Researcher: The target is a cyclic nucleotide-binding domain-containing protein from Nitrosospira.

Target sequence: MSYLHTPKQNLFLAALPEKDYERLQACLELVSLPQGWAVYENGGELDLVYFPTTGIISLLKIIDNEEPVKIAVIGNEGVFGISMLMGRKIAPTRAVVQRAGFGYRLKATNLRREFELGSPLRYLLQQYTQSLMVGIAKATIPALRPALRSGIPFAGSPAPLA

Starting nanobody, numbered sequentially along its chain: EVQLLESGGGEVQPGGSLRLSCAASGFAVRKEDLSWYRQAPGKQREWVSVILTSRSTSYAESVKGRFTISRDNAKNTLYLQMSSLRAEDTAVYYCAKVGIEDGEVVTYWGQGTLVTVKP

Predicted structure:
Amino acid sequence: MSYLHTPKQNLFLAALPEKDYERLQACLELVSLPQGWAVYENGGELDLVYFPTTGIISLLKIIDNEEPVKIAVIGNEGVFGISMLMGRKIAPTRAVVQRAGFGYRLKATNLRREFELGSPLRYLLQQYTQSLMVGIAKATIPALRPALRSGIPFAGSPAPLA
Amino acid sequence: EVQLLESGGGEVQPGGSLRLSCAASGFAVRKEDLSWYRQAPGKQREWVSVILTSRSTSYAESVKGRFTISRDNAKNTLYLQMSSLRAEDTAVYYCAKVGIEDGEVVTYWGQGTLVTVKP
């Protein structure tokens, strides 16, 4: 064996303190992320949180009568589904697997329980959210994105504006 | 031993319907995410549909509204109901699941069943 596929191949999960990781590990399930799969459709409910390892998920903003616009790209550096932890309704977005691969999923209730127990996960999610917002800002600067129609390839799932 | 066996393929006229079956052994279909893929001659294998353990389903845009994935837990079988078939649906159809063996991710494939939509 030249390597093991574990949840720590997702850098967010690898950054957790070991005891927090061990609690989550028992609830993480391997998932295949085939290209084109809509992990989340606009208007649906999302009760799962996805941690990609080799797959990549794109977030698309739904615009009436227009092609959807990519607003974020989530690879092994981030997580999709965090807005459910905050109890927020999801804005008109769609999440689609852009690159086939794998990841791990977790019921949102398990992650919310960690928050209610006073876990350090809140701090890590705040850092993650800040990193996401910085990446969105960088993607809107013309010098970094010659074609301004593209989404953002960086850590994290953006919470919809509520 | 995990095994997947597709059946139900054949020739059909445009606009016709077929139901594909995938008989599973070595695992319970209710406990797995299961997918259909297809491969047209000379093309890369592409994802068609998935059914999750929760029974939530999703489809590739090219088949949405025409294909329906389902499972029968008692028969341990996955299905793909195809309707309004078009020439571009001609392909070998595979069912698939993912697992881990010796710390490595493995995709289990069936042998495939050929669907031909006549021009």
């Amino acid at each position: 064996m030249s390597y093991l596929h574990t949840p720590k191949q997702n850098l967010f999960l690898a950054a957790l303190p070991e005891k927090d990781y061990e609690r989550l590990q028992a609830c993480l399930e391997l998932v295949s992320l085939p290209q084109g799969w809509a992990v989340y459709e606009n208007g649906g409910e999302l009760d799962l949180v996805y941690f990609p390892t080799t797959g990549i998920i794109s977030l698309l903003k739904i615009i009436d009568n227009e092609e959807p616009v990519k607003i974020a790209v989530i690879g092994n550096e981030g997580v999709f589904g965090i807005s459910m932890l905050m109890g927020r309704k999801i804005a008109p977005t769609r999440a689609v697997v852009q690159r086939a691969g794998f990841g791990y999923r977790l019921k949102a209730t398990n992650l919310r329980r960690e928050f209610e127990l006073g876990s350090p996960l809140r701090y890590l999610l705040q850092q993650y959210t800040q990193s996401l917002m910085v990446g969105i800002a960088k993607a809107t600067i013309p010098a970094l994105r010659p074609a301004l129609r593209s989404g953002i390839p960086f850590a994290g799932s953006p919470a919809p504006l509520a | 031993e995990v095994q997947l066996l597709e059946s139900g393929g054949g020739e059909v006229q445009p606009g016709g319907s077929l139901r594909l079956s995938c008989a599973a052994s070595g695992f319970a279909v209710r406990k797995e995410d299961l997918s259909w893929y297809r491969q047209a001659p000379g093309k890369q294998r592409e994802w068609v549909s998935v059914i999750l353990t929760s029974r939530s389903t999703s489809y590739a845009e090219s088949v949405k509204g025409r294909f329906t994935i389902s499972r029968d837990n008692a028969k341990n079988t996955l299905y793909l109901q195809m309707s309004s078939l078009r020439a571009e649906d001609t392909a070998v159809y595979y069912c698939a699941k993912v697992g881990i063996e010796d710390g490595e991710v493995v995709t289990y494939w069936g042998q495939g069943t050929l669907v031909t939509v006549k021009p």

Modeller: Every structure and every change in binding here is a prediction, not a measurement.

Researcher: What happens with V50I in CDR2 and G103F in CDR3?

Modeller: The pair is expected to reduce affinity sharply. Originally, binder Val50 rests against target Trp37, and binder Gly103 forms a backbone-to-backbone hydrogen bond with target His5. The mutant has no reliable binding pose. Either larger side chain could be responsible, and the start remains the working design.

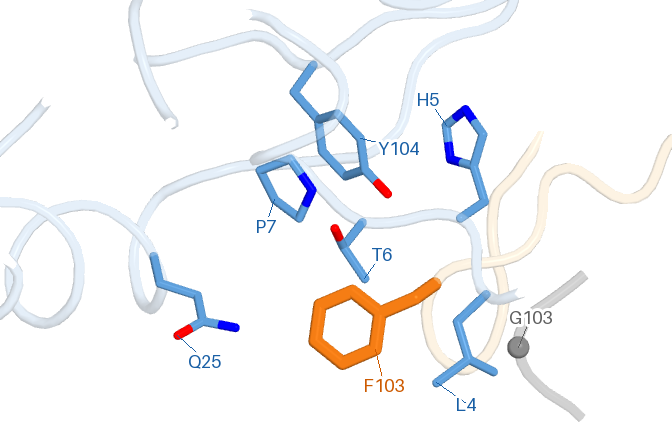
G103F overlaid on the earlier pose near target His5 and Tyr104, with the old residue gray, the new one orange and target residues blue. Here and below, any dashes link polar atoms that lie close in one sampled model; the text follows the consensus of the predictions, so the two can differ.

Researcher: And V98A with G99S, both in CDR3?

Modeller: They are expected to hurt badly. Binder Val98 sits against target Leu30, Ser32 and Phe102, while binder Gly99 grazes Leu30. With one shortened and the other given a side chain, the nanobody cannot be placed with confidence. This mutant cannot separate the two effects.

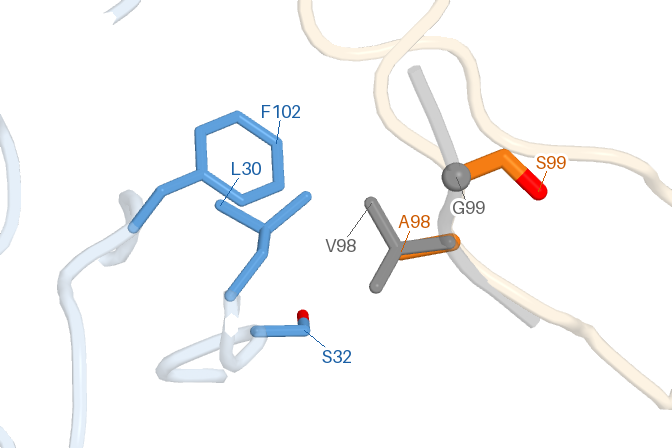
V98A and G99S overlaid on the earlier pose, with target Leu30, Ser32 and Phe102.

Researcher: What about V105Y in CDR3?

Modeller: It is expected to reduce affinity greatly. Binder Val105 nestles against target His5, Leu30 and Phe102, and tyrosine yields no convincing pose. Its long, hydroxyl-tipped side chain may fit poorly where a compact hydrophobic one sits.

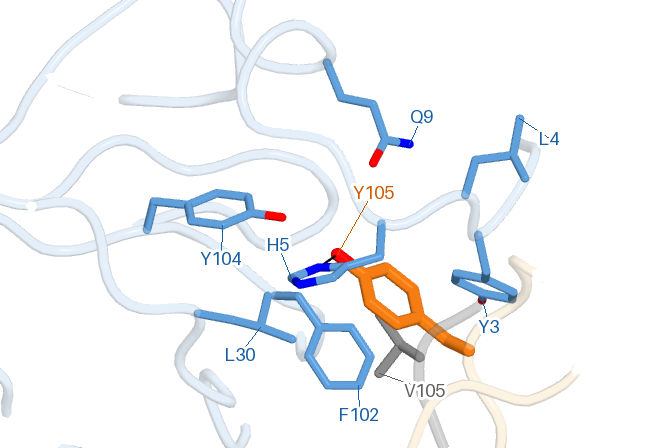
V105Y among target His5, Leu30, Phe102 and Tyr104.

Researcher: How do the CDR3 mutations D102F and E104R fare?

Modeller: Affinity is expected to stay about the same. Binder residue 102 only brushes target Leu4, whether aspartate or phenylalanine. Binder Glu104 skims target Ser2 and Tyr3, and arginine adds a hydrogen bond to Ser2, perhaps too exposed to be worth much. Neither mutation is kept.

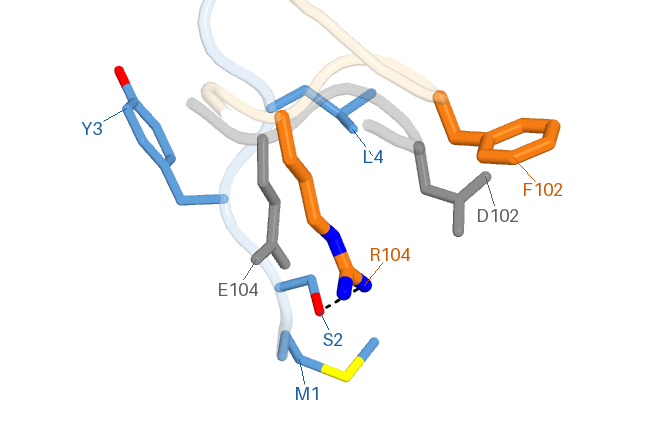
E104R and D102F beside target Ser2, Tyr3 and Leu4.

Researcher: And D102I together with V105F?

Modeller: That is expected to hurt severely. No dependable pose remains to show what replaces binder Asp102's light touch on target Leu4, or Val105's packing against target His5, Leu30 and Phe102. The tyrosine result casts suspicion on the ring at 105, though it is not isolated here.

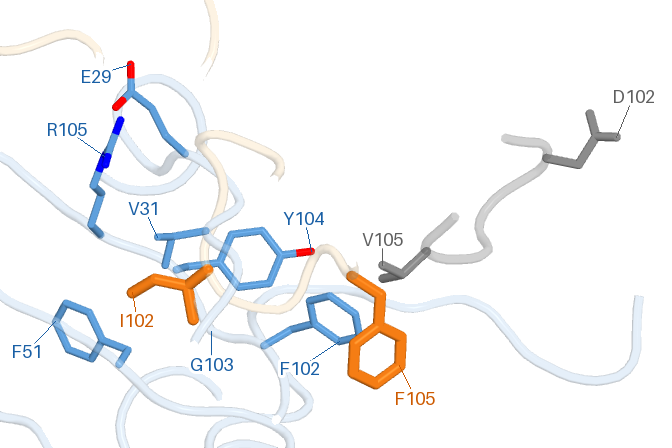
V105F and D102I overlaid on the earlier pose, near target Val31, Phe102 and Tyr104.

Researcher: What if V105F is paired with V98A?

Modeller: This mutant is expected to reduce affinity, though less drastically. Binder Ala98 keeps valine's contacts with target Leu30, Ser32 and Phe102. Binder Phe105 retains target His5, Leu30 and Phe102 and also reaches Thr53, Thr54 and Tyr104. Elsewhere, the binder's own Thr53 gains a hydrogen bond to target Arg105. A smaller residue at 98 may make room for the ring, but the added contacts bring no net benefit.

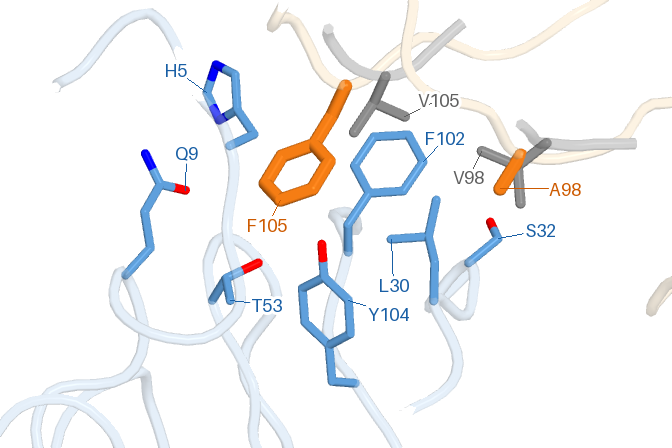
V105F and V98A with target His5, Leu30, Ser32 and Phe102.

Researcher: What does R55G in CDR2 do?

Modeller: It is expected to enhance affinity, and it joins the working design. Neither arginine nor glycine makes a lasting contact with the target, so contacts do not explain the gain. Glycine might let the loop bend more comfortably.

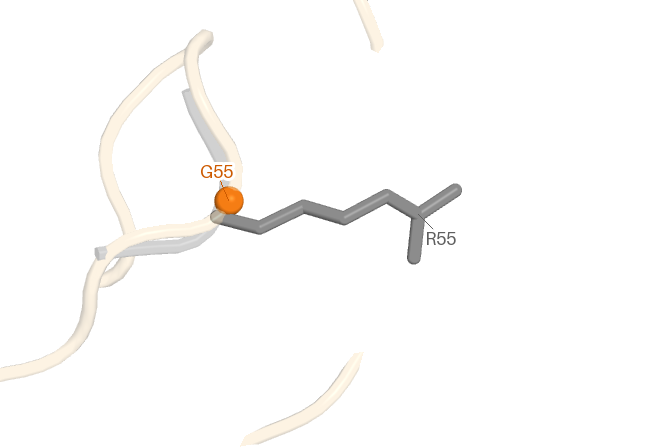
R55G, with no target residue close enough to draw.

Researcher: On that background, what about D33W in CDR1 with V98L?

Modeller: Together they are expected to hurt greatly. Binder Asp33 forms a salt bridge with target Arg105, and binder Val98 lies against target Leu30 and Ser32. The mutant, lacking that charge and bulkier at both sites, finds no trustworthy pose. Either mutation could be the cause.

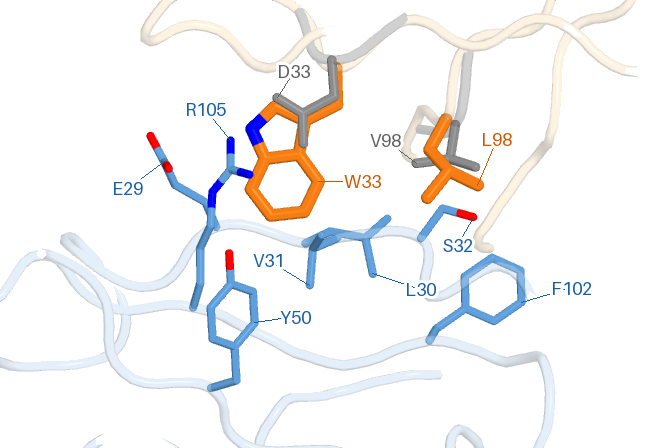
D33W and V98L overlaid on the earlier pose, with target Leu30, Ser32 and Arg105.

Researcher: And G99S by itself?

Modeller: Alone, it is expected to reduce affinity sharply. Binder Gly99 hardly reaches target Leu30, yet serine leaves no credible pose. CDR3 may need glycine's small size or backbone freedom here, which could also account for the earlier result with V98A and G99S.

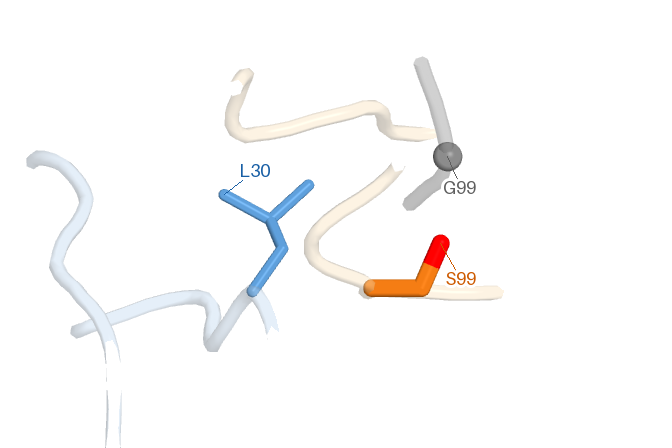
G99S overlaid on the earlier pose beside target Leu30.

Researcher: How about S58W in CDR2 with G103F?

Modeller: The combination is expected to hurt badly. Binder Ser58 lightly touches target Trp37 and Ala38, and binder Gly103 bonds to the backbone of target His5. With large rings at both sites, the placement becomes uncertain. Both mutants containing G103F fare poorly, but each carries a second mutation.

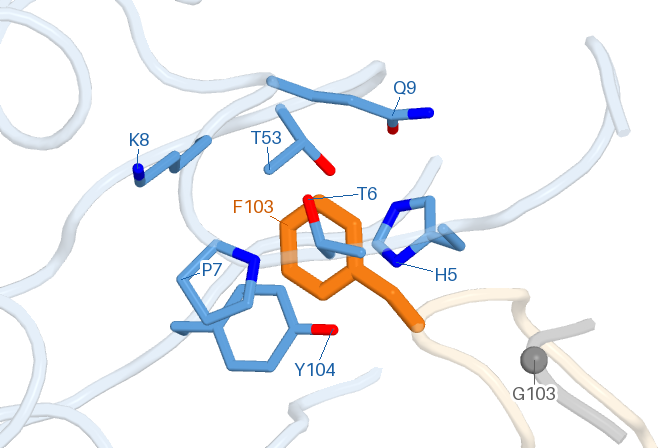
G103F overlaid on the earlier pose, near target His5, Pro7 and Tyr104.

Researcher: What is the effect of I100T in CDR3?

Modeller: It is expected to leave affinity essentially unchanged. Binder Ile100 presses against target Leu30, whereas the smaller, more polar threonine only grazes it. That packing seems dispensable, but the working design keeps isoleucine.

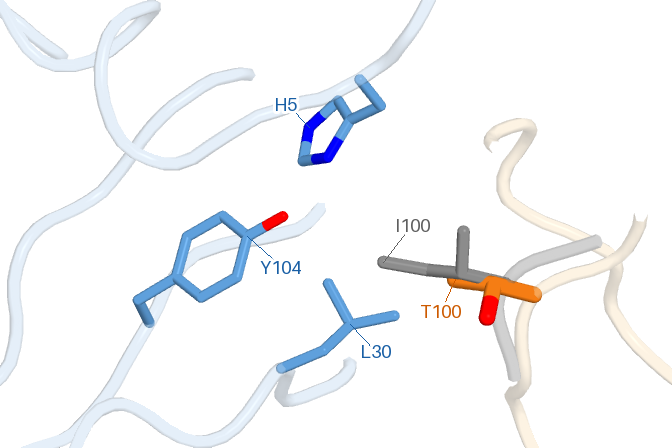
I100T with target His5, Leu30 and Tyr104.

Researcher: And I100V?

Modeller: Valine is expected to hurt. Like threonine, it scarcely reaches target Leu30, but here binder Val98 also loses its packing on that leucine. This secondary loss may be what separates two similarly sized replacements.

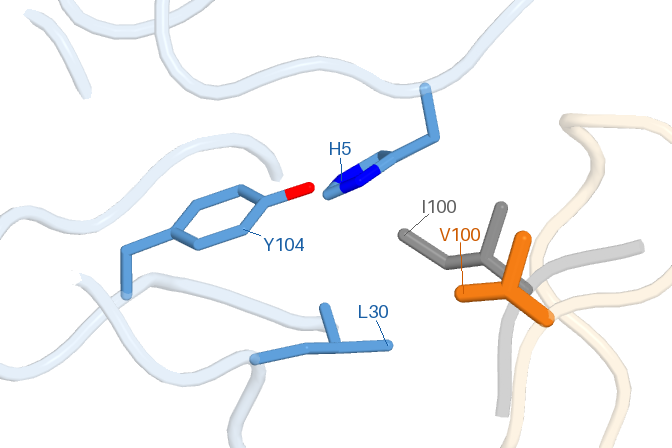
I100V with target His5, Leu30 and Tyr104.

Researcher: What about S58V alone?

Modeller: It is expected to reduce affinity greatly. Binder Ser58 makes only glancing contact with target Trp37 and Ala38, yet valine gives no reliable pose. The site may need serine's hydroxyl or lack room for a branched side chain.

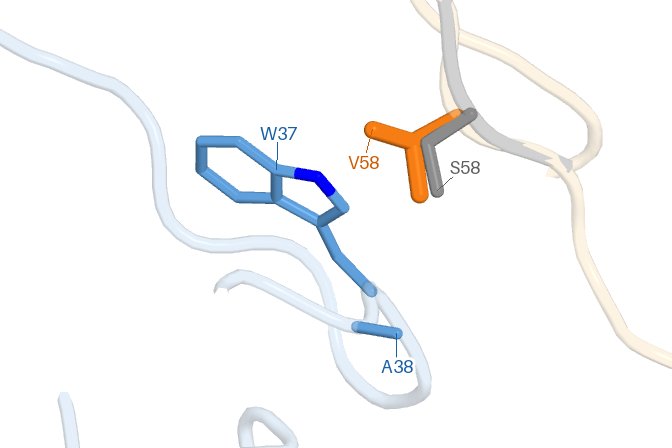
S58V overlaid on the earlier pose beside target Trp37 and Ala38.

Researcher: How does D33L fare?

Modeller: Leucine is expected to hurt severely. It cannot reproduce binder Asp33's salt bridge to target Arg105, and no convincing pose emerges. This suggests that position 33 needs a polar or charged group, consistent with the mutant containing D33W.

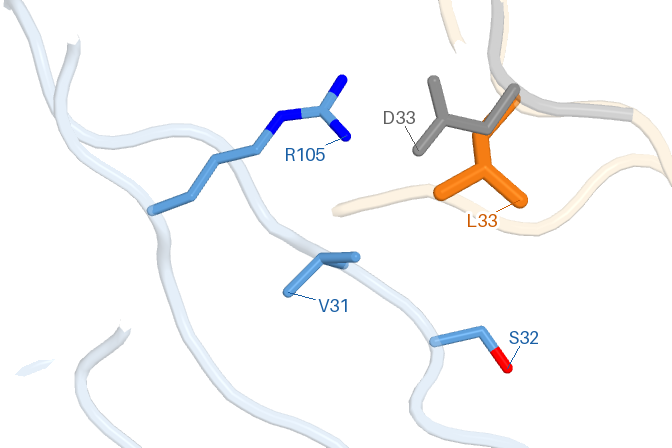
D33L overlaid on the earlier pose, with target Val31, Ser32 and Arg105.

Researcher: And V105W?

Modeller: That is expected to reduce affinity steeply. Binder Val105's fit against target His5, Leu30 and Phe102 gives way to an uncertain placement. Every mutant with an aromatic residue here falls behind, plausibly because of bulk.

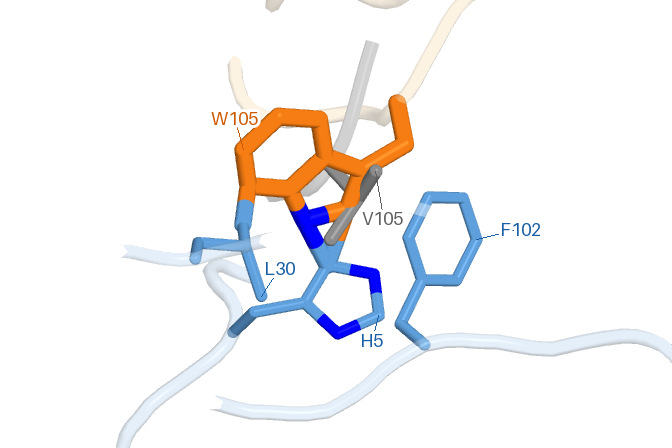
V105W with target His5, Leu30 and Phe102.

Researcher: What happens with L52F in CDR2 plus I100T?

Modeller: The pair is expected to enhance affinity greatly, and both enter the working design. Binder Leu52 contacts target Trp37, while Phe52 spans target Val31, Trp37 and Arg105. The pose shifts, and binder residue 100 moves from target Leu30 to Tyr3.

Binder Asp33 gives up its salt bridge to target Arg105 and settles against target Ser32, hydrogen bonding to its side chain and backbone. Binder Trp47 loses contact with target Pro34, and binder Glu61 loses its salt bridge to target Arg94.

Since I100T alone is neutral, phenylalanine is the likelier driver, its broad ring suiting aliphatic and aromatic neighbours alike. It may still depend on threonine in the shifted pose.

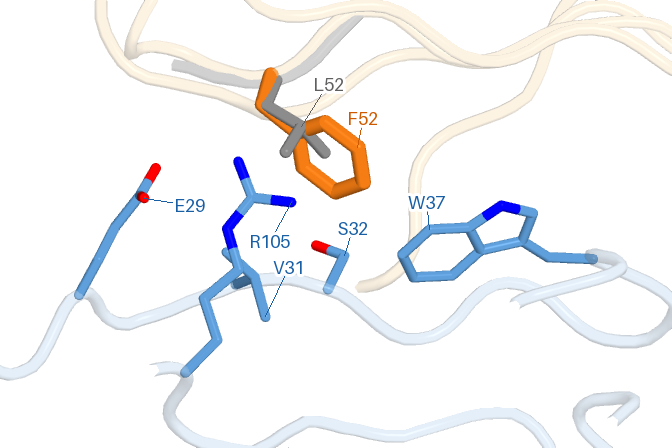
L52F with the old binder overlaid on the new pose, near target Val31, Trp37 and Arg105.

Researcher: From there, what about T100M and V105L?

Modeller: They are expected neither to help nor to hurt appreciably. Binder Met100 keeps threonine's contact with target Tyr3, and binder Leu105 keeps valine's with target Thr54 and Gly101. Both also reach target Phe102, but this extra hydrophobic contact brings no evident gain, so neither is kept.

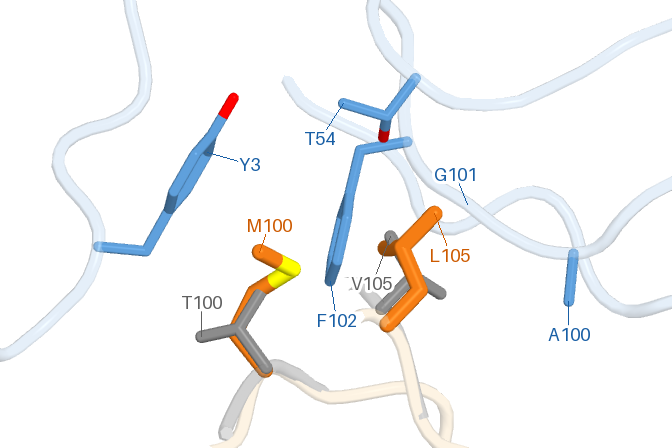
V105L and T100M with target Tyr3, Thr54, Gly101 and Phe102.

Researcher: Which design is best overall?

Modeller: The one carrying L52F, R55G and I100T, which together are expected to enhance affinity greatly over the start.

Its sequence: EVQLLESGGGEVQPGGSLRLSCAASGFAVRKEDLSWYRQAPGKQREWVSVIFTSGSTSYAESVKGRFTISRDNAKNTLYLQMSSLRAEDTAVYYCAKVGTEDGEVVTYWGQGTLVTVKP

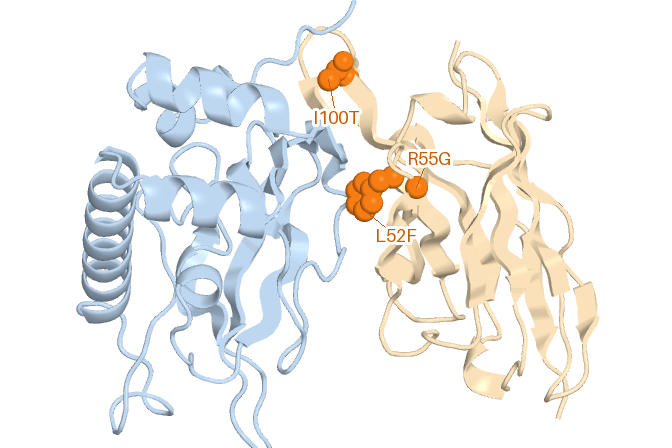
The whole final complex, with the target pale blue, the binder pale orange and the changes L52F, R55G and I100T as orange spheres.

Researcher: What does this target want from a binder?

Modeller: The predictions favor hydrophobic packing around target Trp37, edged with hydrogen bonds. In the confidently modelled final complex, binder Phe52 and framework residues Trp47 and Val50 surround that tryptophan, and binder Ser58 hydrogen bonds to it. Binder Ser54 and Ser56 bond to target Arg105, binder Asp33 to target Ser32, and binder Tyr37 to the backbone of target Gln35.

In CDR3 they favor modest side chains: binder Val98 against target Ser32, Pro34, Gly101 and Phe102, and binder Val105 against target Thr54 and Gly101. Binder Thr100 meets target Tyr3, and methionine there is tolerated alongside leucine at 105.

The favored binder thus has phenylalanine at 52, aspartate at 33, serine at 58, and glycine at 55 and 99. It avoids hydrophobic replacements at 33 and 58, aromatic rings at 105 and, less certainly, phenylalanine at 103.